Q: The target is the HicB-like antitoxin of toxin-antitoxin system domain-containing protein from Anaerolinea sp.

Target sequence: MDAYTVILSPDPDSGGFAAIVPAMPGALTQGDDLAEALHNAAEVMSLWLEVAAERGQAPLAESPKLIADEVASVLEDRDAAGWDHEILLRMVTPEPDVVAA

Starting nanobody, numbered sequentially along its chain: QVQLQESGGGLEQAGDSLRLSCAASGLTYRDPVLGWFRQAPGKEREFVAYINWILDTTYYTNSVKGRFTISRDNAKNTVYLQMNSLKPEDTAVYYCARVRLPFPKSGKVLASYWGQGTQVTVSS

In silico complex, binder last:
Amino acid sequence: MDAYTVILSPDPDSGGFAAIVPAMPGALTQGDDLAEALHNAAEVMSLWLEVAAERGQAPLAESPKLIADEVASVLEDRDAAGWDHEILLRMVTPEPDVVAA
Amino acid sequence: QVQLQESGGGLEQAGDSLRLSCAASGLTYRDPVLGWFRQAPGKEREFVAYINWILDTTYYTNSVKGRFTISRDNAKNTVYLQMNSLKPEDTAVYYCARVRLPFPKSGKVLASYWGQGTQVTVSS
């Protein structure tokens, strides 16, 4: 199972994180802390792969441009919220225990 | 371009139910999350619920859990907010929007392509 980039955007008001997966459009989740956000990201990635398989689709190829474009989009959203540009990138493998996944 | 239009608002009594609709056009796989937000007079817009229409996952702010249900009808490109057990505190203009960063605990609105809104008024 390949690992994919997850962009983690911290919410300075709550201490939680949004998690966005550039290679998997629609794989968006959150957690109350970093560990929960990463766990939930692995789960949502597995769900995305299950849905994509039913539709004959695969993750987008990760390229520097794909990652850079999504980072830029996240930073624009942070600017609109009045937040700084502190974000995290992590490589995450989809949850391996998802049935048939 | 994503375009969203809300409908279904009205005047209700506490305890009643009401269903809001959000008609959507121009959605692609890059616009997976739609949400409902609300704004009471003199307050900031706050998150109510969202649905990832690609994955059929949902999330609700605590004050509406168990009372409100977000859902979608793929054939009609429409997202619904079923509001049961209405309270006067639910009085607000309700907006549908595309959600990019859903941080419901902060109350920050990280959404775009806002509709014009639909008024819901709940009297005691």

A: Every structure and every verdict on binding here is a prediction, not a measurement.

Q: The first step is I54F/K105R/S106K. Binder Ile54 hydrogen-bonds through its backbone to target Arg55, Lys105 forms a salt bridge with target Asp32, and Ser106 hydrogen-bonds to target Asp11. What happens?

A: Predicted binding is stronger, and this becomes the running best. Phe54 keeps the backbone bond and packs against target Trp48, Val51 and Ala52. Arg105 keeps the salt bridge and bonds to the target's Gly31 backbone, while Lys106 only grazes target Ser14. Covering that hydrophobic helix face plausibly helps, though no mutation is isolated.

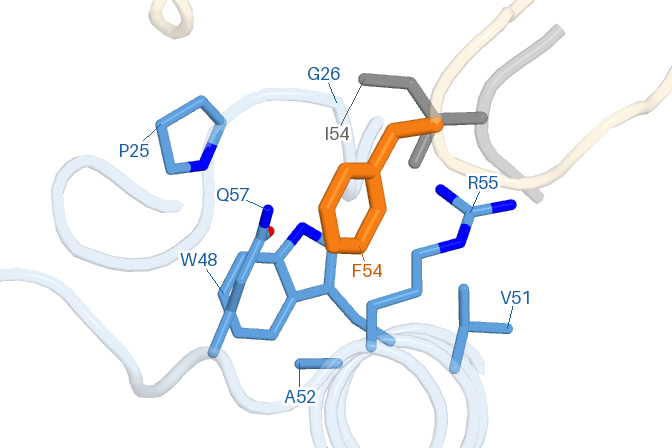
I54F near target Trp48, Val51 and Arg55, with the old side chain gray, the new orange and target residues blue. The close-ups each come from a single predicted structure, whose polar contacts are dashed; the text counts only contacts that most of the models share.

Q: What about L55S/K108H/S112R? Binder Leu55 rests against target Leu47 and Trp48, while Lys108 and Ser112 skim target Asp13 and Asp77, respectively.

A: It ranks worse. His108 hydrogen-bonds to target Asp13 and Arg112 pairs with target Glu76, but Ser55 leaves the hydrophobic patch. That loss may outweigh the polar gains.

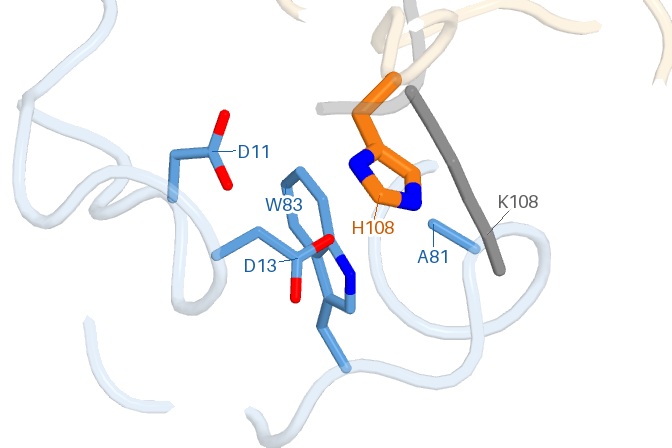
K108H near target Asp11, Asp13 and Trp83.

Q: R30Q/R98P changes two binder arginines, salt-bridged to target Glu70 and Asp77, respectively. How does it fare?

A: The pair is expected to hurt. Gln30 merely brushes target Pro25, and Pro98 makes no lasting contact. Losing charge pairing with the acidic helix is a likely cause; proline might also distort the base of CDR3.

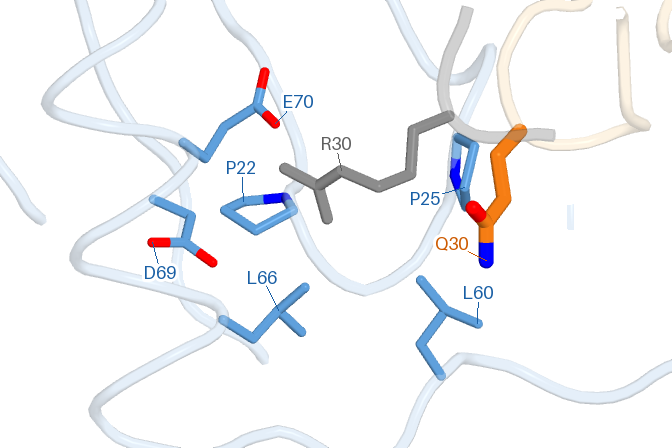
R30Q near target Pro25 and Glu70.

Q: And Y29W/D56W/L101Y? Binder Tyr29 grazes target Pro25, Asp56 grazes target Arg55, and Leu101 sits against target Ala18.

A: Predicted binding is weaker. Trp29 packs against target Pro25 and Leu60, and Trp56 against target Arg55. Tyr101 contacts target Ala18 and Ile20 and hydrogen-bonds to Ser9. These added contacts don't explain the decline.

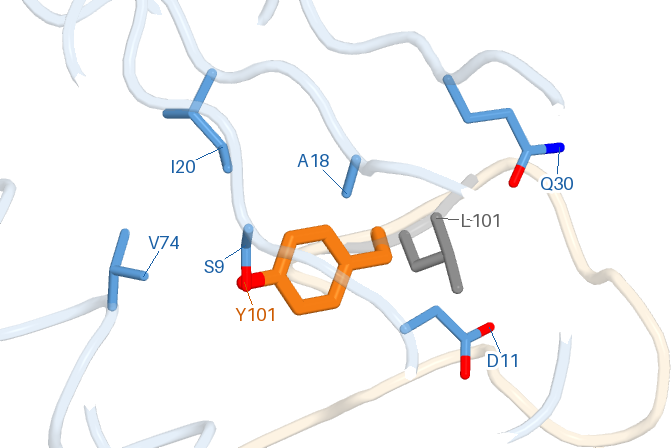
L101Y near target Ser9, Ala18 and Ile20.

Q: In R105K/G107N, binder Arg105 starts out holding target Gly31 and Asp32, and Gly107 has no steady partner. What follows?

A: The ranking is about level, and the running best stays. Lys105 only skims target Gln30 and Asp32, and Asn107 finds no partner, suggesting that the arginine's bonds contribute little here.

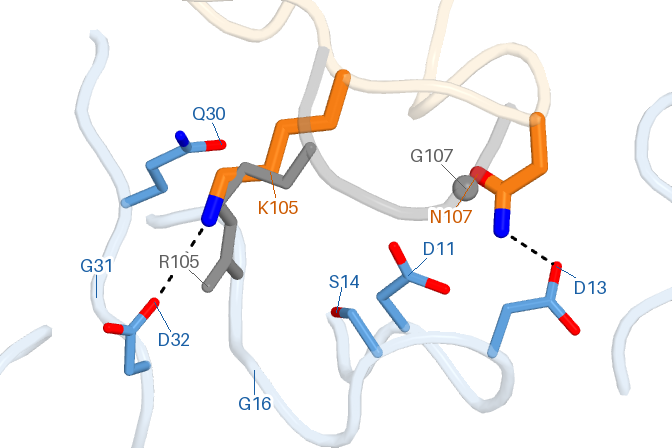
R105K/G107N near target Gln30, Gly31 and Asp32.

Q: How about L55E/R100M/G107I? Binder Leu55 contacts target Leu47 and Trp48. Arg100 pairs with target Glu70 and Asp77 and hydrogen-bonds to Ser73, while binder Gly107 is free.

A: This ranks far worse, with no reliable pose to inspect. Putting a charge on a hydrophobic patch while removing one that complements the acidic helix could be responsible.

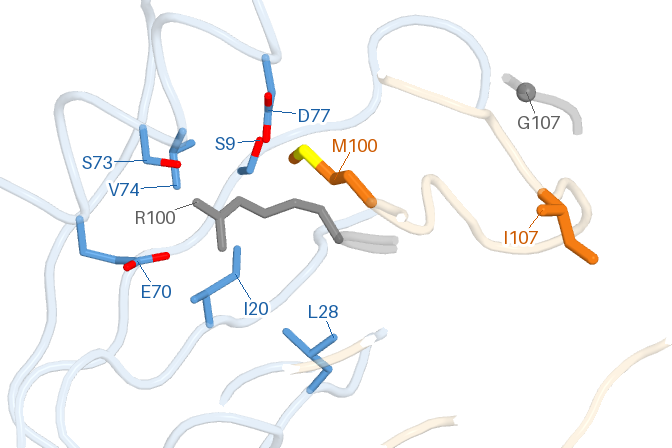
R100M/G107I with target Glu70, Ser73 and Asp77.

Q: What does Y29F/R30M/R100H do? Binder Tyr29 brushes target Pro25, both arginines pair with target Glu70, and Arg100 also holds target Ser73 and Asp77.

A: Predicted binding is essentially unchanged, so the mutations aren't kept. Phe29 has no steady contact, and Met30 lies against target Pro25 and Leu60. His100 hydrogen-bonds to target Glu70 and Asp77 and packs along their helix, perhaps offsetting the lost salt bridges.

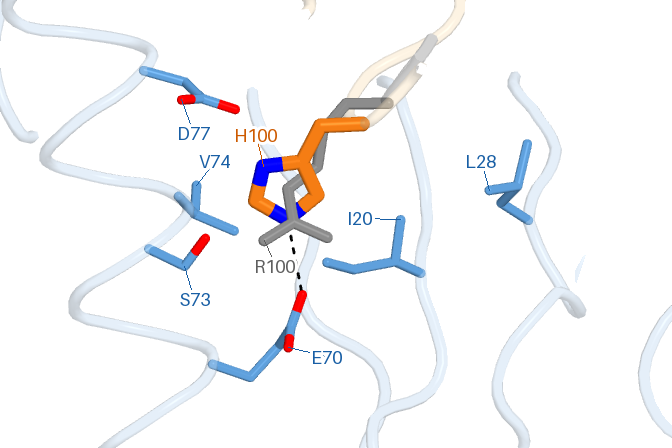
R100H near target Glu70, Val74 and Asp77.

Q: Next is N52Y/L110Q. Binder Asn52 hydrogen-bonds to the target's Gly26 backbone, and Leu110 leans on target Asp77. What is the outcome?

A: It is computed to be strongly unfavorable, and no trustworthy pose emerges. Tyrosine may be too bulky so near the target backbone, though Gln110 could share the blame.

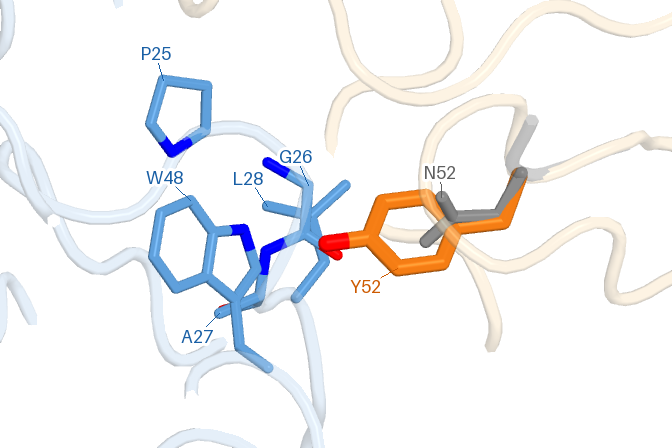
N52Y laid onto the earlier design's pose, near target Gly26 and Leu28.

Q: And R100Y/L101F/L110I? Binder Arg100 engages target Glu70, Ser73 and Asp77; binder Leu101 and Leu110 touch target Ala18 and Asp77, respectively.

A: The variant is predicted to bind worse. Tyr100 packs against target Asp77 without the polar bonds, Phe101 stays on target Ala18, and Ile110 shifts to target Trp83. Leaving the acids without partners from position 100 may be the cost.

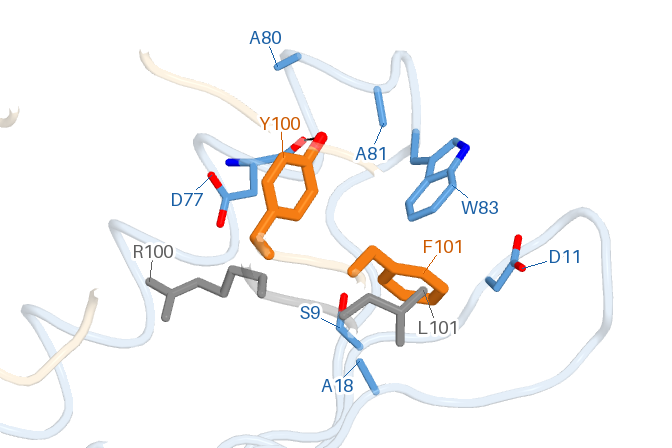
R100Y/L101F near target Ala18 and Asp77.

Q: What about N52Y/F54I/L101E? Binder Asn52 bonds to target Gly26, Phe54 covers the target helix around Trp48, and Leu101 meets target Ala18.

A: Predicted binding is far weaker, with no dependable pose. Tyr52 is again suspect, but so are removing the ring at 54 and placing glutamate near an acidic surface.

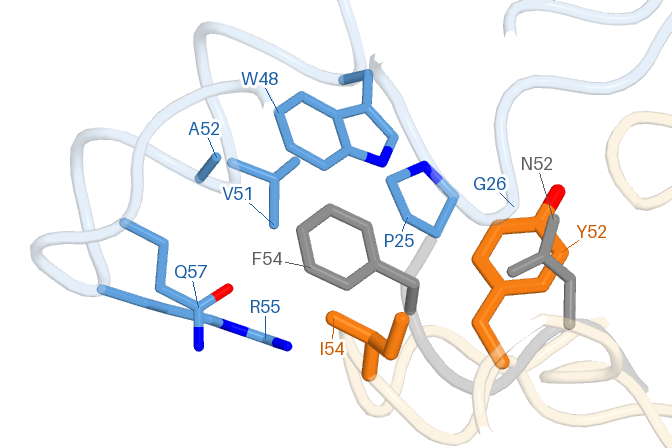
F54I/N52Y with target Gly26, Trp48 and Val51.

Q: N52Q/R98Y alters the binder's Asn52, bonded to target Gly26, and Arg98, paired with target Asp77. How does it rank?

A: Worse than the running best. Gln52 bonds to the target's Leu28 backbone instead, Tyr98 has no stable contact, and binder Pro32 leaves target Gly26. The longer amide may shift the fit, or the lost salt bridge may matter.

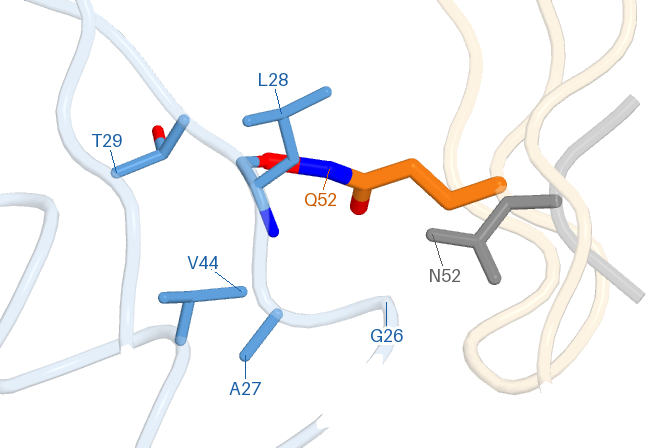
N52Q near target Gly26 and Leu28.

Q: What of P32V/L101H/P102S? Binder Pro32, Leu101 and Pro102 lie against target Gly26, Ala18 and Leu28, respectively.

A: These mutations are expected to help, and they join the running best. His101 keeps target Ala18, reaches Val74 and hydrogen-bonds to Ser9 and Asp77. Binder Val32 and Ser102 make only glancing contacts. A compact polar ring may suit this mixed surface, though replacing the prolines could also help the loops settle.

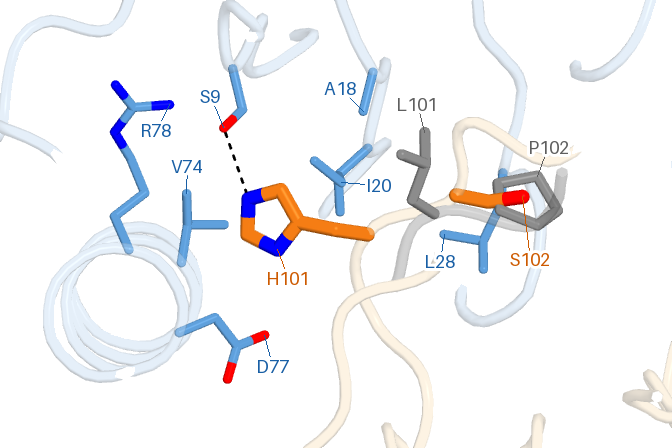
L101H/P102S near target Ser9, Ala18 and Asp77.

Q: And F54E/K108I? Binder Phe54 covers target Trp48, Val51 and Ala52. Binder Lys108 now pairs with target Asp11 and Asp13 and rests on Trp83.

A: The step is computed to be unfavorable. Glu54 gains a salt bridge to target Arg55 but loses Val51 and Ala52, and binder Ile108 scarcely reaches the aspartates. The new bridge probably cannot repay the lost packing and charge pairing.

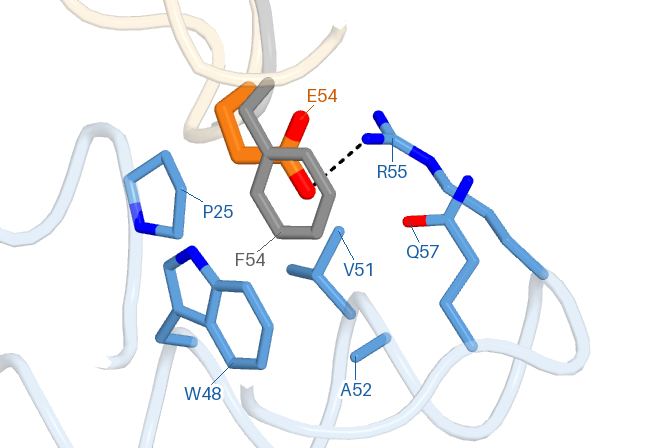
F54E near target Trp48, Val51 and Arg55.

Q: How does Y29I/P104G fare? Binder Tyr29 now packs against target Pro25, Leu60 and Leu66, and binder Pro104 against target Gln30.

A: It ranks better and becomes the running best. Ile29 has no steady contact, Gly104 only skims the target, and salt bridges from binder Asp56, Arg98 and Arg105 to target Arg55, Asp77 and Glu36 disappear. However, binder Tyr50 gains target Leu28 and Gln30, and binder Arg30 gains target Pro25. The nanobody may reseat, but the contacts don't clearly explain the improvement.

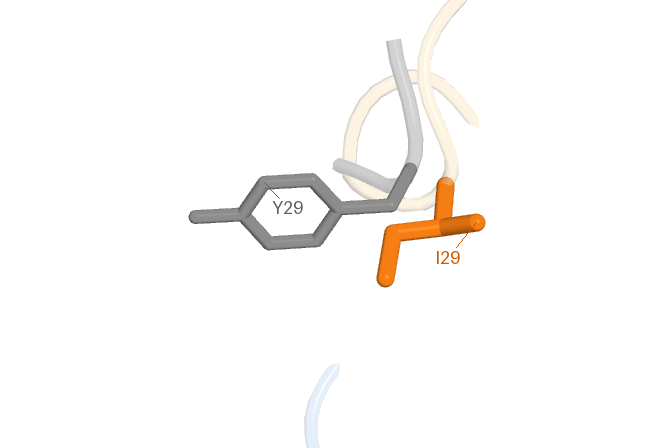
Y29I with the old binder laid onto the new pose, and no target residue near enough to draw.

Q: What about V33Y/N52T? Binder Val33 touches target Leu28, and Asn52 bonds to the target's Gly26 backbone.

A: It is predicted to bind far worse. Tyr33 adds a bond to the target's Leu28 backbone, but Thr52 loses contact and binder Tyr50 comes off Leu28. The missing Gly26 bond and crowding by Tyr33 are both plausible causes.

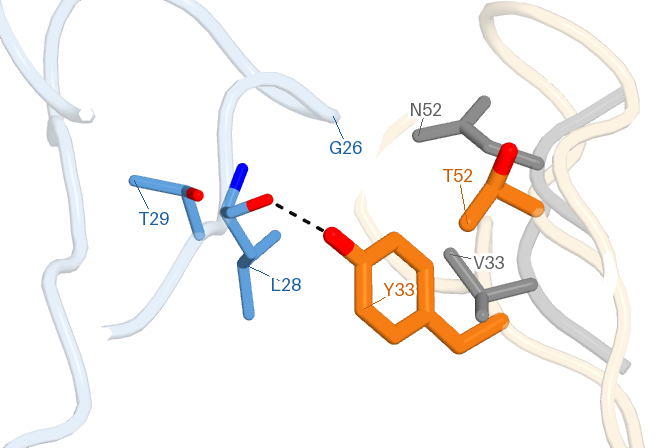
V33Y/N52T near target Gly26, Leu28 and Thr29.

Q: And S102F/R105K/L110I? Binder Ser102 hydrogen-bonds to target Gln30, Arg105 pairs with target Asp32, and Leu110 contacts target Asp77 and Ala81.

A: Predicted binding is weaker. Phe102 and Lys105 still touch their partners but lose the polar bonds, and Ile110 trades target Ala81 for Trp83. Binder Tyr50 also loses target Leu28 and Gln30, so a disturbed network along this strand may be responsible.

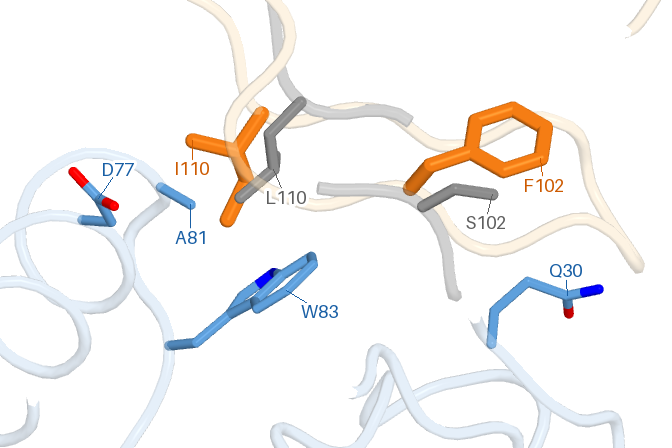
S102F/L110I near target Gln30, Asp77 and Trp83.

Q: Which design is best overall?

A: The one carrying Y29I/P32V/I54F/L101H/P102S/P104G/K105R/S106K. It ranks far better than the start, with moderate confidence in its predicted interface.

Final sequence: QVQLQESGGGLEQAGDSLRLSCAASGLTIRDVVLGWFRQAPGKEREFVAYINWFLDTTYYTNSVKGRFTISRDNAKNTVYLQMNSLKPEDTAVYYCARVRHSFGRKGKVLASYWGQGTQVTVSS

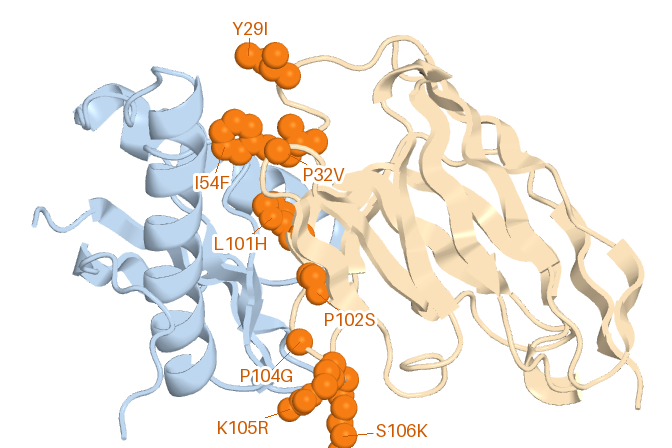
The final complex, with the target pale blue, the binder pale orange and side chains that differ from the start as orange spheres.

Q: What does this target want from a binder?

A: Mutations come in groups, so individual roles are inferred. In CDR2, the predictions favor hydrophobic Phe54 and Leu55 against the target's Trp48 helix, Asn52's short amide at the target's Gly26 backbone, and Tyr50 beside target Leu28 and Gln30.

In CDR3, they favor hydrogen-bond donors facing target Asp77: arginine or histidine at 100, and histidine at 101. Small, polar Ser102 meets target Gln30, Arg105 pairs with target Asp32, and Lys108 lies by target Asp11 and Trp83. Aromatic Phe103, never varied, covers the strands around target Phe17.

The predictions disfavor designs that replace Asn52, make 54 or 55 polar or acidic, or give up polar bonds at 100 and 102 for bulk alone.